User: Which surface of this DUF424 domain-containing protein does my nanobody cover?

Target: MIYVKVYRVQGEVLLAACDEELLGKTFREGELKLEVKERFYRGELVEEDRLKELLDEATIANLTGERCVSKAIELGYVDPERVLRIQGVPHAQMARLFF

Starting nanobody: EVQLLESGGGEVQPGGSLRLSCAASGFTLSLYKMSWYRQAPGKQREWVSTINIDGDIDYAESVKGRFTISRDNAKNTLYLQMSSLRAEDTAVYYCAAAISNNLDFRYGPSSLYDYWGQGTLVTVKP

Backbone model:
């Protein structure tokens, strides 16, 4: 399952999503550190169908973990060449700019 | 369109103070990781300070205790309060925004930031 948390500020909708097992963990590679902070990601636990609905609505997404990132790639929201991996853990973002 | 516009630079004597501002337009600043970088003449761009979307703040060791990063979400503006300025603080200062991420990359490449301002020059007289 996937943790999801939604932030709504001034017309923007930020989806923070991470694979369930990653919550609270820290990954390091060289000078990079990826922290999967509970304060940022801990919200509802959902399945991938619900993640799709939330991604469709979001203006910004912050995604961590193979399930989150793979689903976003599958749906066309994330370019696989822009995915960063820290100790094998994928991290990616999506943004939709308003006109 | 997305735009970052720095202001507040200038000349100052050693020990002096300046406050830099970075006005953001085209996005909601509080939903982005915001940083200050600086580039002295002939040097590579170096990280100065970051405020994350969750409010966590960090500083480069060389400025810790002298510089304070902050933001005003109502004005969509990032600030850097600089005090006890030294000659080695002379540089062009840039604000930068990263689309919401949780990477800590004090030494990470500037390519991890998506939007950059044009910079404001700070000169600390010898």
């Amino acid at each position: 399952m996937i943790y999801v948390k939604v932030y709504r500020v001034q017309g923007e909708v930020l989806l923070a999503a991470c694979d369930e097992e990653l919550l609270g963990k820290t990954f390091r590679e060289g000078e990079l550190k990826l922290e999967v902070k509970e304060r940022f990601y801990r919200g509802e636990l959902v399945e991938e169908d619900r993640l799709k609905e939330l991604l469709d609505e979001a203006t910004i997404a912050n995604l961590t973990g193979e399930r989150c990132v793979s689903k976003a790639i599958e749906l066309g929201y994330v370019d696989p060449e822009r995915v960063l991996r820290i100790q094998g853990v994928p991290h990616a973002q999506m943004a939709r700019l308003f006109f | 369109e997305v735009q970052l516009l720095e202001s507040g630079g200038g000349e100052v004597q050693p020990g002096g103070s300046l406050r830099l501002s970075c006005a953001a337009s085209g996005f909601t600043l509080s939903l982005y990781k915001m940083s200050w970088y600086r580039q002295a003449p002939g040097k590579q761009r170096e990280w100065v300070s970051t405020i994350n979307i969750d409010g966590d703040i960090d500083y480069a060791e060389s400025v810790k205790g002298r510089f304070t990063i902050s933001r005003d979400n109502a004005k969509n503006t990032l600030y850097l309060q600089m005090s006890s300025l030294r000659a080695e603080d002379t540089a062009v200062y840039y604000c930068a925004a990263a689309i919401s991420n949780n990477l800590d990359f004090r030494y990470g490449p500037s390519s991890l930031y998506d939007y950059w301002g044009q910079g404001t020059l700070v000169t600390v007289k010898p």

Reply: It covers a largely hydrophobic stretch of strands, including target V9, L14, L34 and I60, and a helical patch at R39, F40 and Y41. The nanobody's CDR1 lies by target E12, CDR2 meets K37 and R39, and CDR3 reaches from K33 across to H91. Numbering is sequential along each chain, not an antibody scheme. All structures and binding effects here are computed, and none has been tested experimentally.

User: Is predicted binding better after S111→R?

Reply: Not better; about unchanged. Neither side chain at this CDR3 position keeps contact with the target. The starting design remains the parent, meaning the best so far, on which each trial builds.

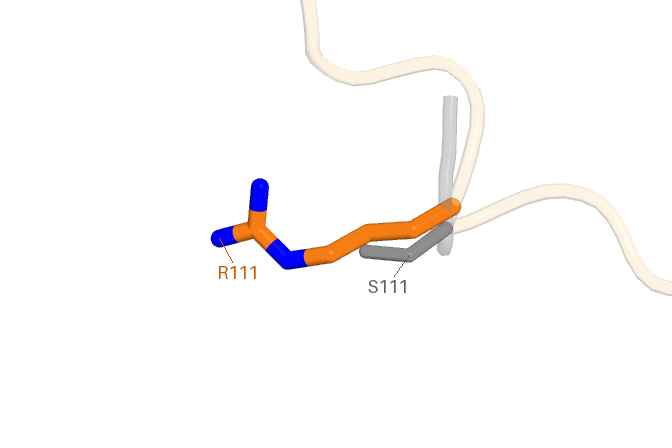
S111→R, with the old side chain gray and the new one orange; target residues, blue in other close-ups, are too distant to appear. In every panel, a dashed line is a polar contact in that particular model; the discussion ignores those that don't recur across predictions.

User: Is I53→V with N102→S predicted to improve on the parent?

Reply: Yes, an improvement, and both changes carry forward. In CDR2, V53 keeps isoleucine's contact with target F40 and adds Y7 and L14. In CDR3, S102 gives up asparagine's packing against target F40, keeps the hydrogen bond to Y41, and pairs its backbone with that of E35. Smaller side chains may let the loops settle closer, though neither change is isolated.

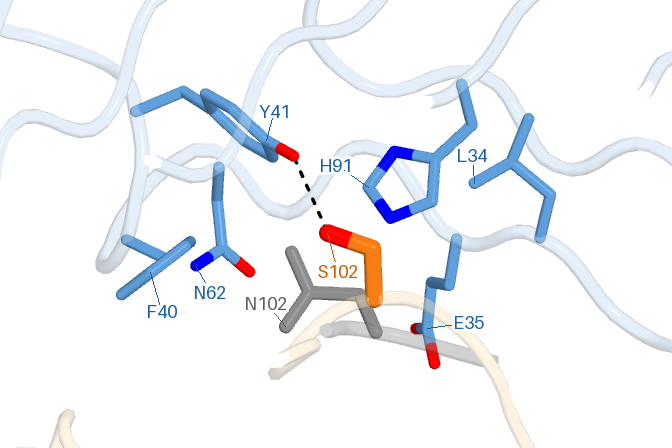
N102→S among target L34, E35, F40, Y41, N62 and H91.

User: Should Y32→N with F105→H bind more tightly or more loosely?

Reply: Far more loosely, by prediction, so the parent stays. Binder Y32 in CDR1 rests against target I60, while F105 in CDR3 has no stable contact in this parent. The variant cannot be placed reliably, so no new contacts explain the loss.

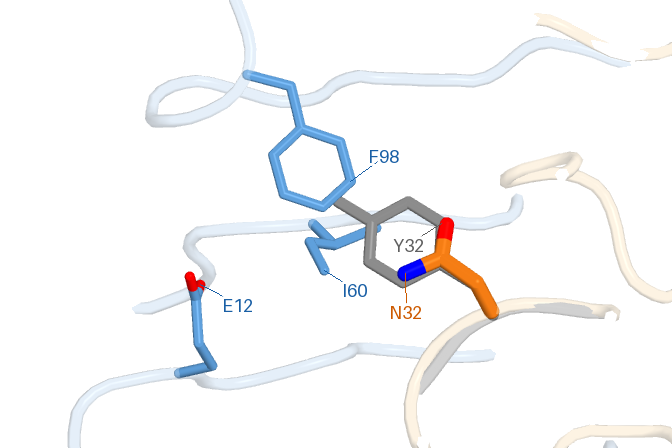
Y32→N beside target E12, I60 and F98.

User: What are L31→I and R106→E likely to do to binding?

Reply: Likely diminish it, so neither is kept. Binder I31 touches the same target residues as leucine: V9, E12, L14 and I60. Where arginine has no steady partner, E106 gains a salt bridge to target R28 and a backbone bond to E31. However, binder T28 loses its hydrogen bonds to target E12, and binder D104 its salt bridge to K33, which may outweigh the gains.

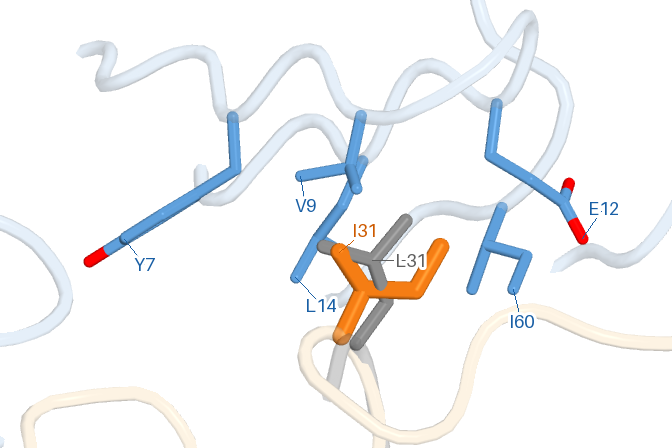
L31→I among target Y7, V9, E12, L14 and I60.

User: Is D54→L an improvement or a regression?

Reply: A predicted improvement, and it joins the parent. This CDR2 position trades a salt bridge with target K37 for packing against F40 and a backbone hydrogen bond to R39, which it still lies against. Binder F105 also picks up target L32. Leucine plausibly suits the nonpolar surface formed by an aromatic ring and an arginine's hydrocarbon stem.

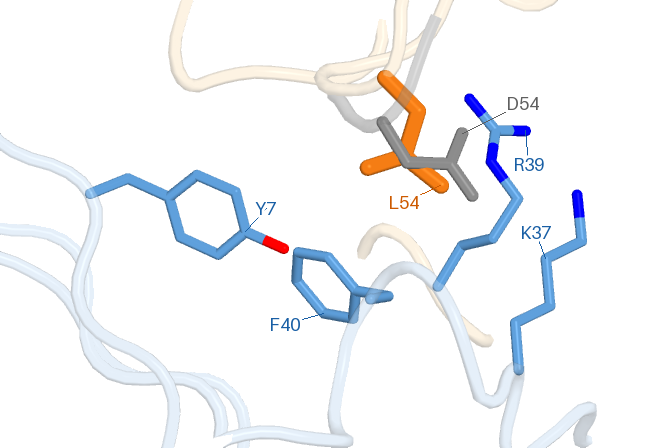
D54→L with target Y7, K37, R39 and F40.

User: Is binding better after Y32→Q, or not?

Reply: No, it is predicted to be far worse, and the change is dropped. Glutamine forms a hydrogen bond to target Q93 but loses tyrosine's packing against I60, and binder T28 loses its backbone bond to target E12. A polar contact seems a poor substitute for the ring.

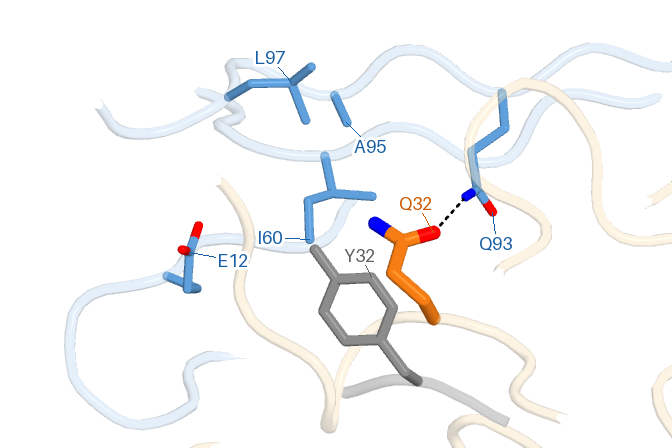
Y32→Q with target E12, I60, Q93, A95 and L97.

User: Is N101→Y with D104→N expected to improve on the parent?

Reply: No, a large step backward. Binder N101 lies against target F40 and makes a backbone hydrogen bond to N62; tyrosine holds neither. Binder D104 pairs backbones with target K33, which asparagine only grazes. Two CDR3 attachments loosen together, so the blame cannot be divided, and the parent stands.

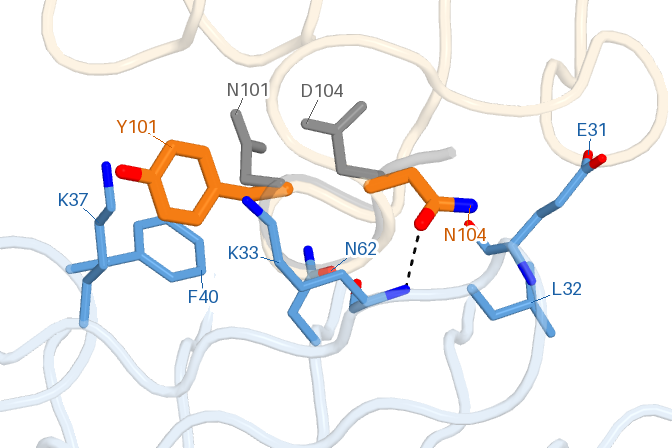
D104→N and N101→Y with target E31, L32, K33, K37, F40 and N62.

User: Does F105→M with L112→D tighten or loosen binding?

Reply: It loosens predicted binding greatly, and both changes are discarded. Binder F105 touches target E31 and L32, whereas methionine keeps only L32. Binder L112 also touches that leucine, but aspartate does not. Losing the ring, or placing a charge near a hydrophobic patch, could unsettle CDR3.

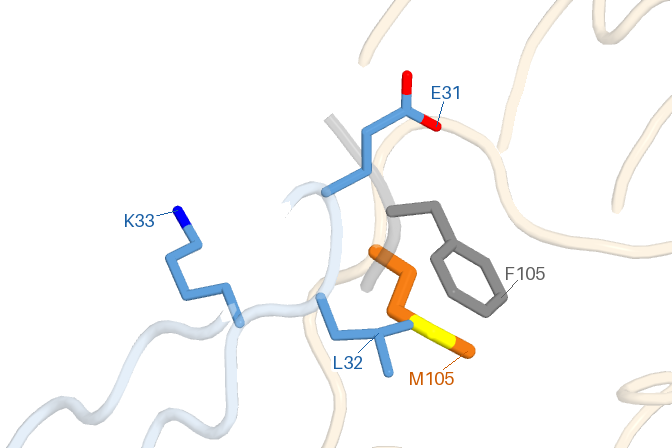
F105→M beside target E31, L32 and K33.

User: What's Y32→L with L112→F likely to do?

Reply: Likely diminish binding sharply, leaving the parent in place. Binder F112 keeps the contact with target L32 and adds L84, but the leucine replacing binder Y32 scarcely reaches target I60. That fits a need for an aromatic ring there, although the bulkier F112 may contribute.

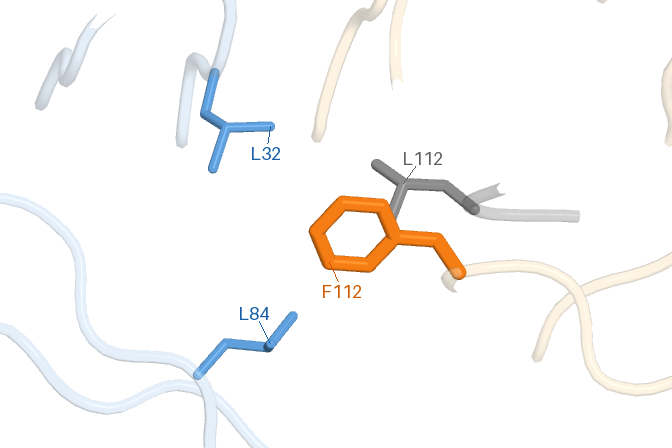
L112→F beside target L32 and L84.

User: Is D104→S with L112→G an improvement or a regression?

Reply: Neither; it is predicted to perform on par, so the parent stays. Binder S104 preserves aspartate's backbone bond and packing with target K33, while G112 lets go of target L32. Apparently neither the charge at 104 nor the leucine at 112 is essential, though new contacts, including a hydrogen bond from binder D114 to target Q93, may compensate.

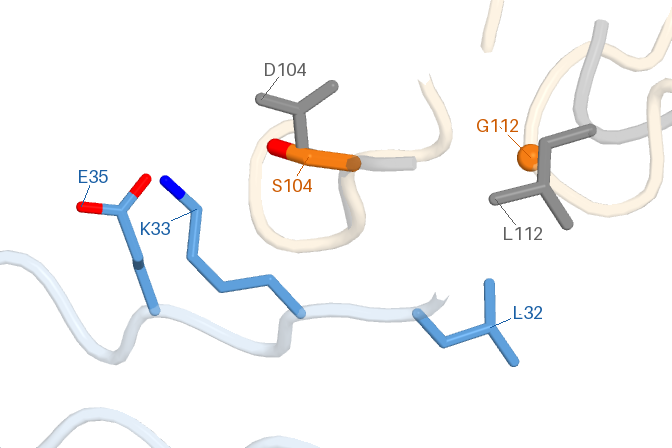
D104→S and L112→G with target L32, K33 and E35.

User: Is binding better after D104→G and R106→W?

Reply: No, it is modelled as far worse, and neither is retained. Binder G104 loses the backbone pairing with target K33. W106 leans on K33 and removes arginine's like-charge encounter with target R28, but also loses the backbone bond that R106 makes to target E31 in this parent. The whole nanobody shifts, perhaps because those bonds hold CDR3 in register.

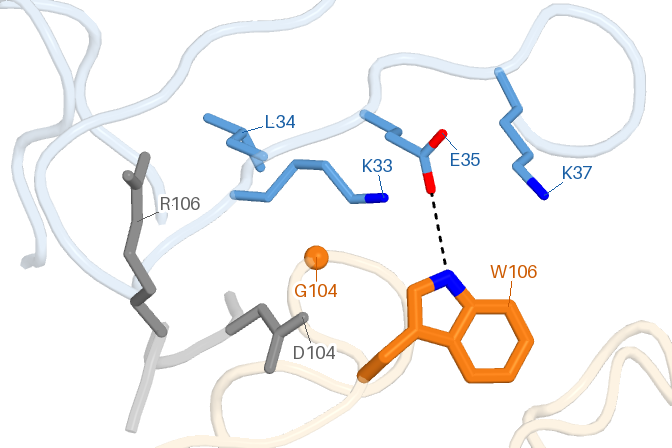
R106→W and D104→G near target K33, L34, E35 and K37, with the old binder overlaid on the new pose.

User: Is S102→R predicted to be an improvement?

Reply: No, a large step backward, so serine stays. Its hydrogen bonds to target E35 and Y41 give way to a backbone bond to H91, and binder I99 loses its bond to target N62. Arginine is probably too long for a site that accommodates serine or asparagine.

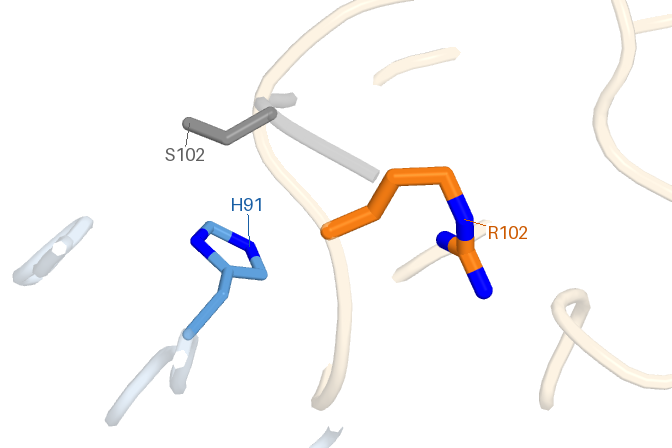
S102→R near target H91, with the old binder overlaid on the new pose.

User: Does S102→R together with D104→R bind more tightly or more loosely than the parent?

Reply: Far more loosely, the prediction says, and the pair is dropped. In the parent these positions bond to target E35, Y41 and K33, but the variant has no dependable placement to compare. S102→R is already damaging alone, so this trial says little about D104→R.

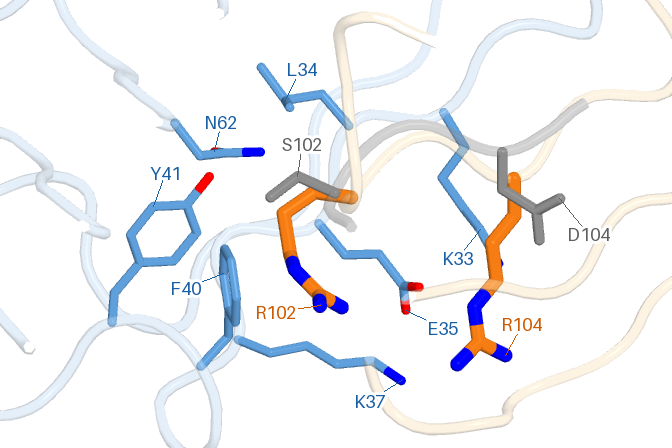
S102→R and D104→R with target K33, L34, E35, K37, F40, Y41 and N62.

User: What are T28→Y and N101→Y likely to do?

Reply: Likely diminish binding greatly, so the parent holds. In CDR1, Y28 keeps the packing against target V9 and E12 and swaps a side-chain hydrogen bond to E12 for one to Q10. Binder Y101 loses target F40 and only brushes N62. Both trials containing N101→Y fare badly, which casts suspicion on it without isolating it.

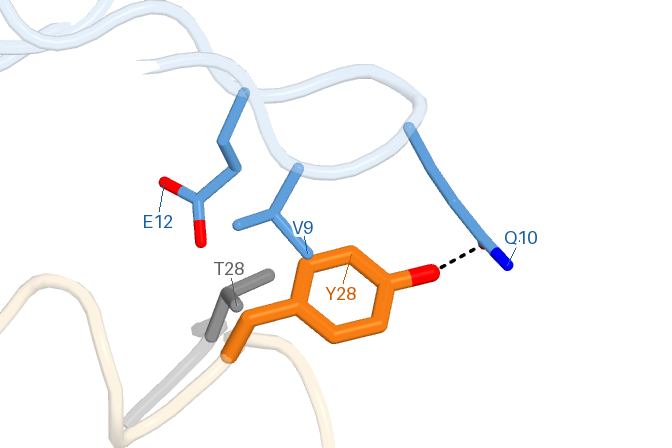
T28→Y beside target V9, Q10 and E12.

User: Is N52→D with Y107→N an improvement or a regression?

Reply: A predicted improvement, and both changes carry forward. Binder N52 hardly reaches target K37, whereas aspartate forms a salt bridge with it. In CDR3, N107 gives up tyrosine's contact with target E31. The new charge pair is the more obvious explanation, but the two effects are not separated.

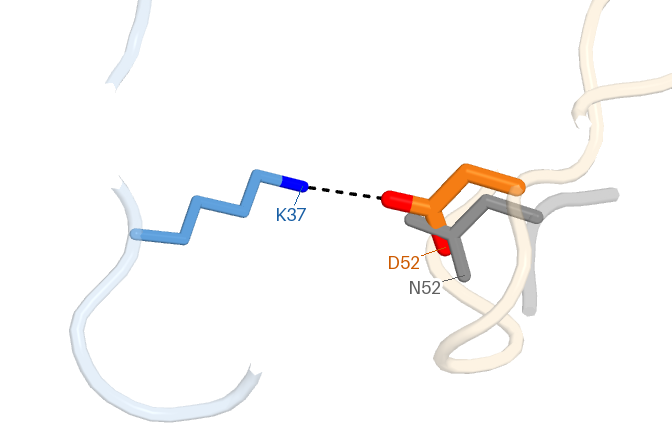
N52→D beside target K37.

User: Is binding better after Y32→F with S111→R?

Reply: Not better; predicted binding is about the same, and the parent is kept. Binder F32 rests against target I60 as tyrosine does, and position 111 still has no lasting contact. Given the asparagine, glutamine and leucine variants, this suggests that the ring at 32 matters and its hydroxyl is dispensable.

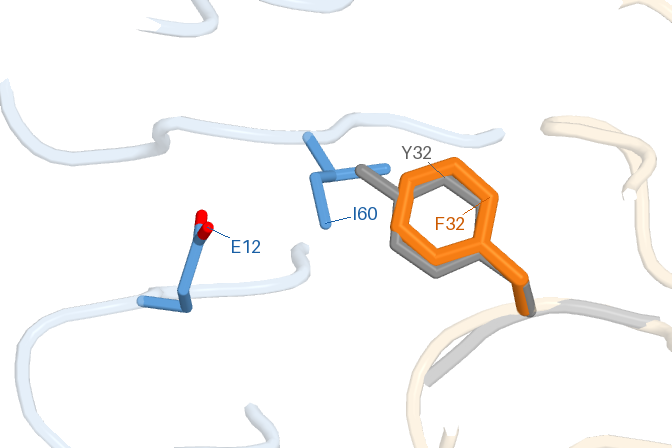
Y32→F beside target E12 and I60.

User: Which design is best overall?

Reply: The one carrying N52→D, I53→V, D54→L, N102→S and Y107→N. It is predicted to bind far better than the start, with a confidently modelled interface.

Final nanobody: EVQLLESGGGEVQPGGSLRLSCAASGFTLSLYKMSWYRQAPGKQREWVSTIDVLGDIDYAESVKGRFTISRDNAKNTLYLQMSSLRAEDTAVYYCAAAISNSLDFRNGPSSLYDYWGQGTLVTVKP

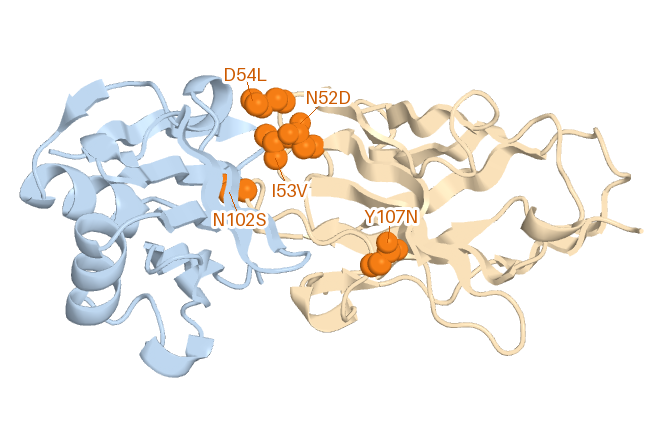
The final complex, with the target pale blue, the binder pale orange, and side chains that differ from the start as orange spheres.

User: What does this target want from a binder?

Reply: In CDR1, the predictions favor an aromatic ring at 32 against target I60, with binder T28 and L31 covering target V9 and E12. In CDR2, they favor hydrophobic residues at 53 and 54 against target F40, flanked by aspartates at 52 and 56 facing the positive patch of target K37 and R39.

CDR3 appears to depend on backbone hydrogen bonds: binder 99 and 101 to target N62, 102 to E35, and 104 to K33. The favored designs have asparagine at 101, a small polar serine at 102 for target Y41, aspartate or serine at 104, and hydrophobic L103 and F105 against target L34 and L32. Binder 111 tolerates serine or arginine.

The predictions argue against removing the ring at 32 or putting arginine at 102 and, less certainly, against tyrosine at 101 or changes that break the backbone pairing at 104.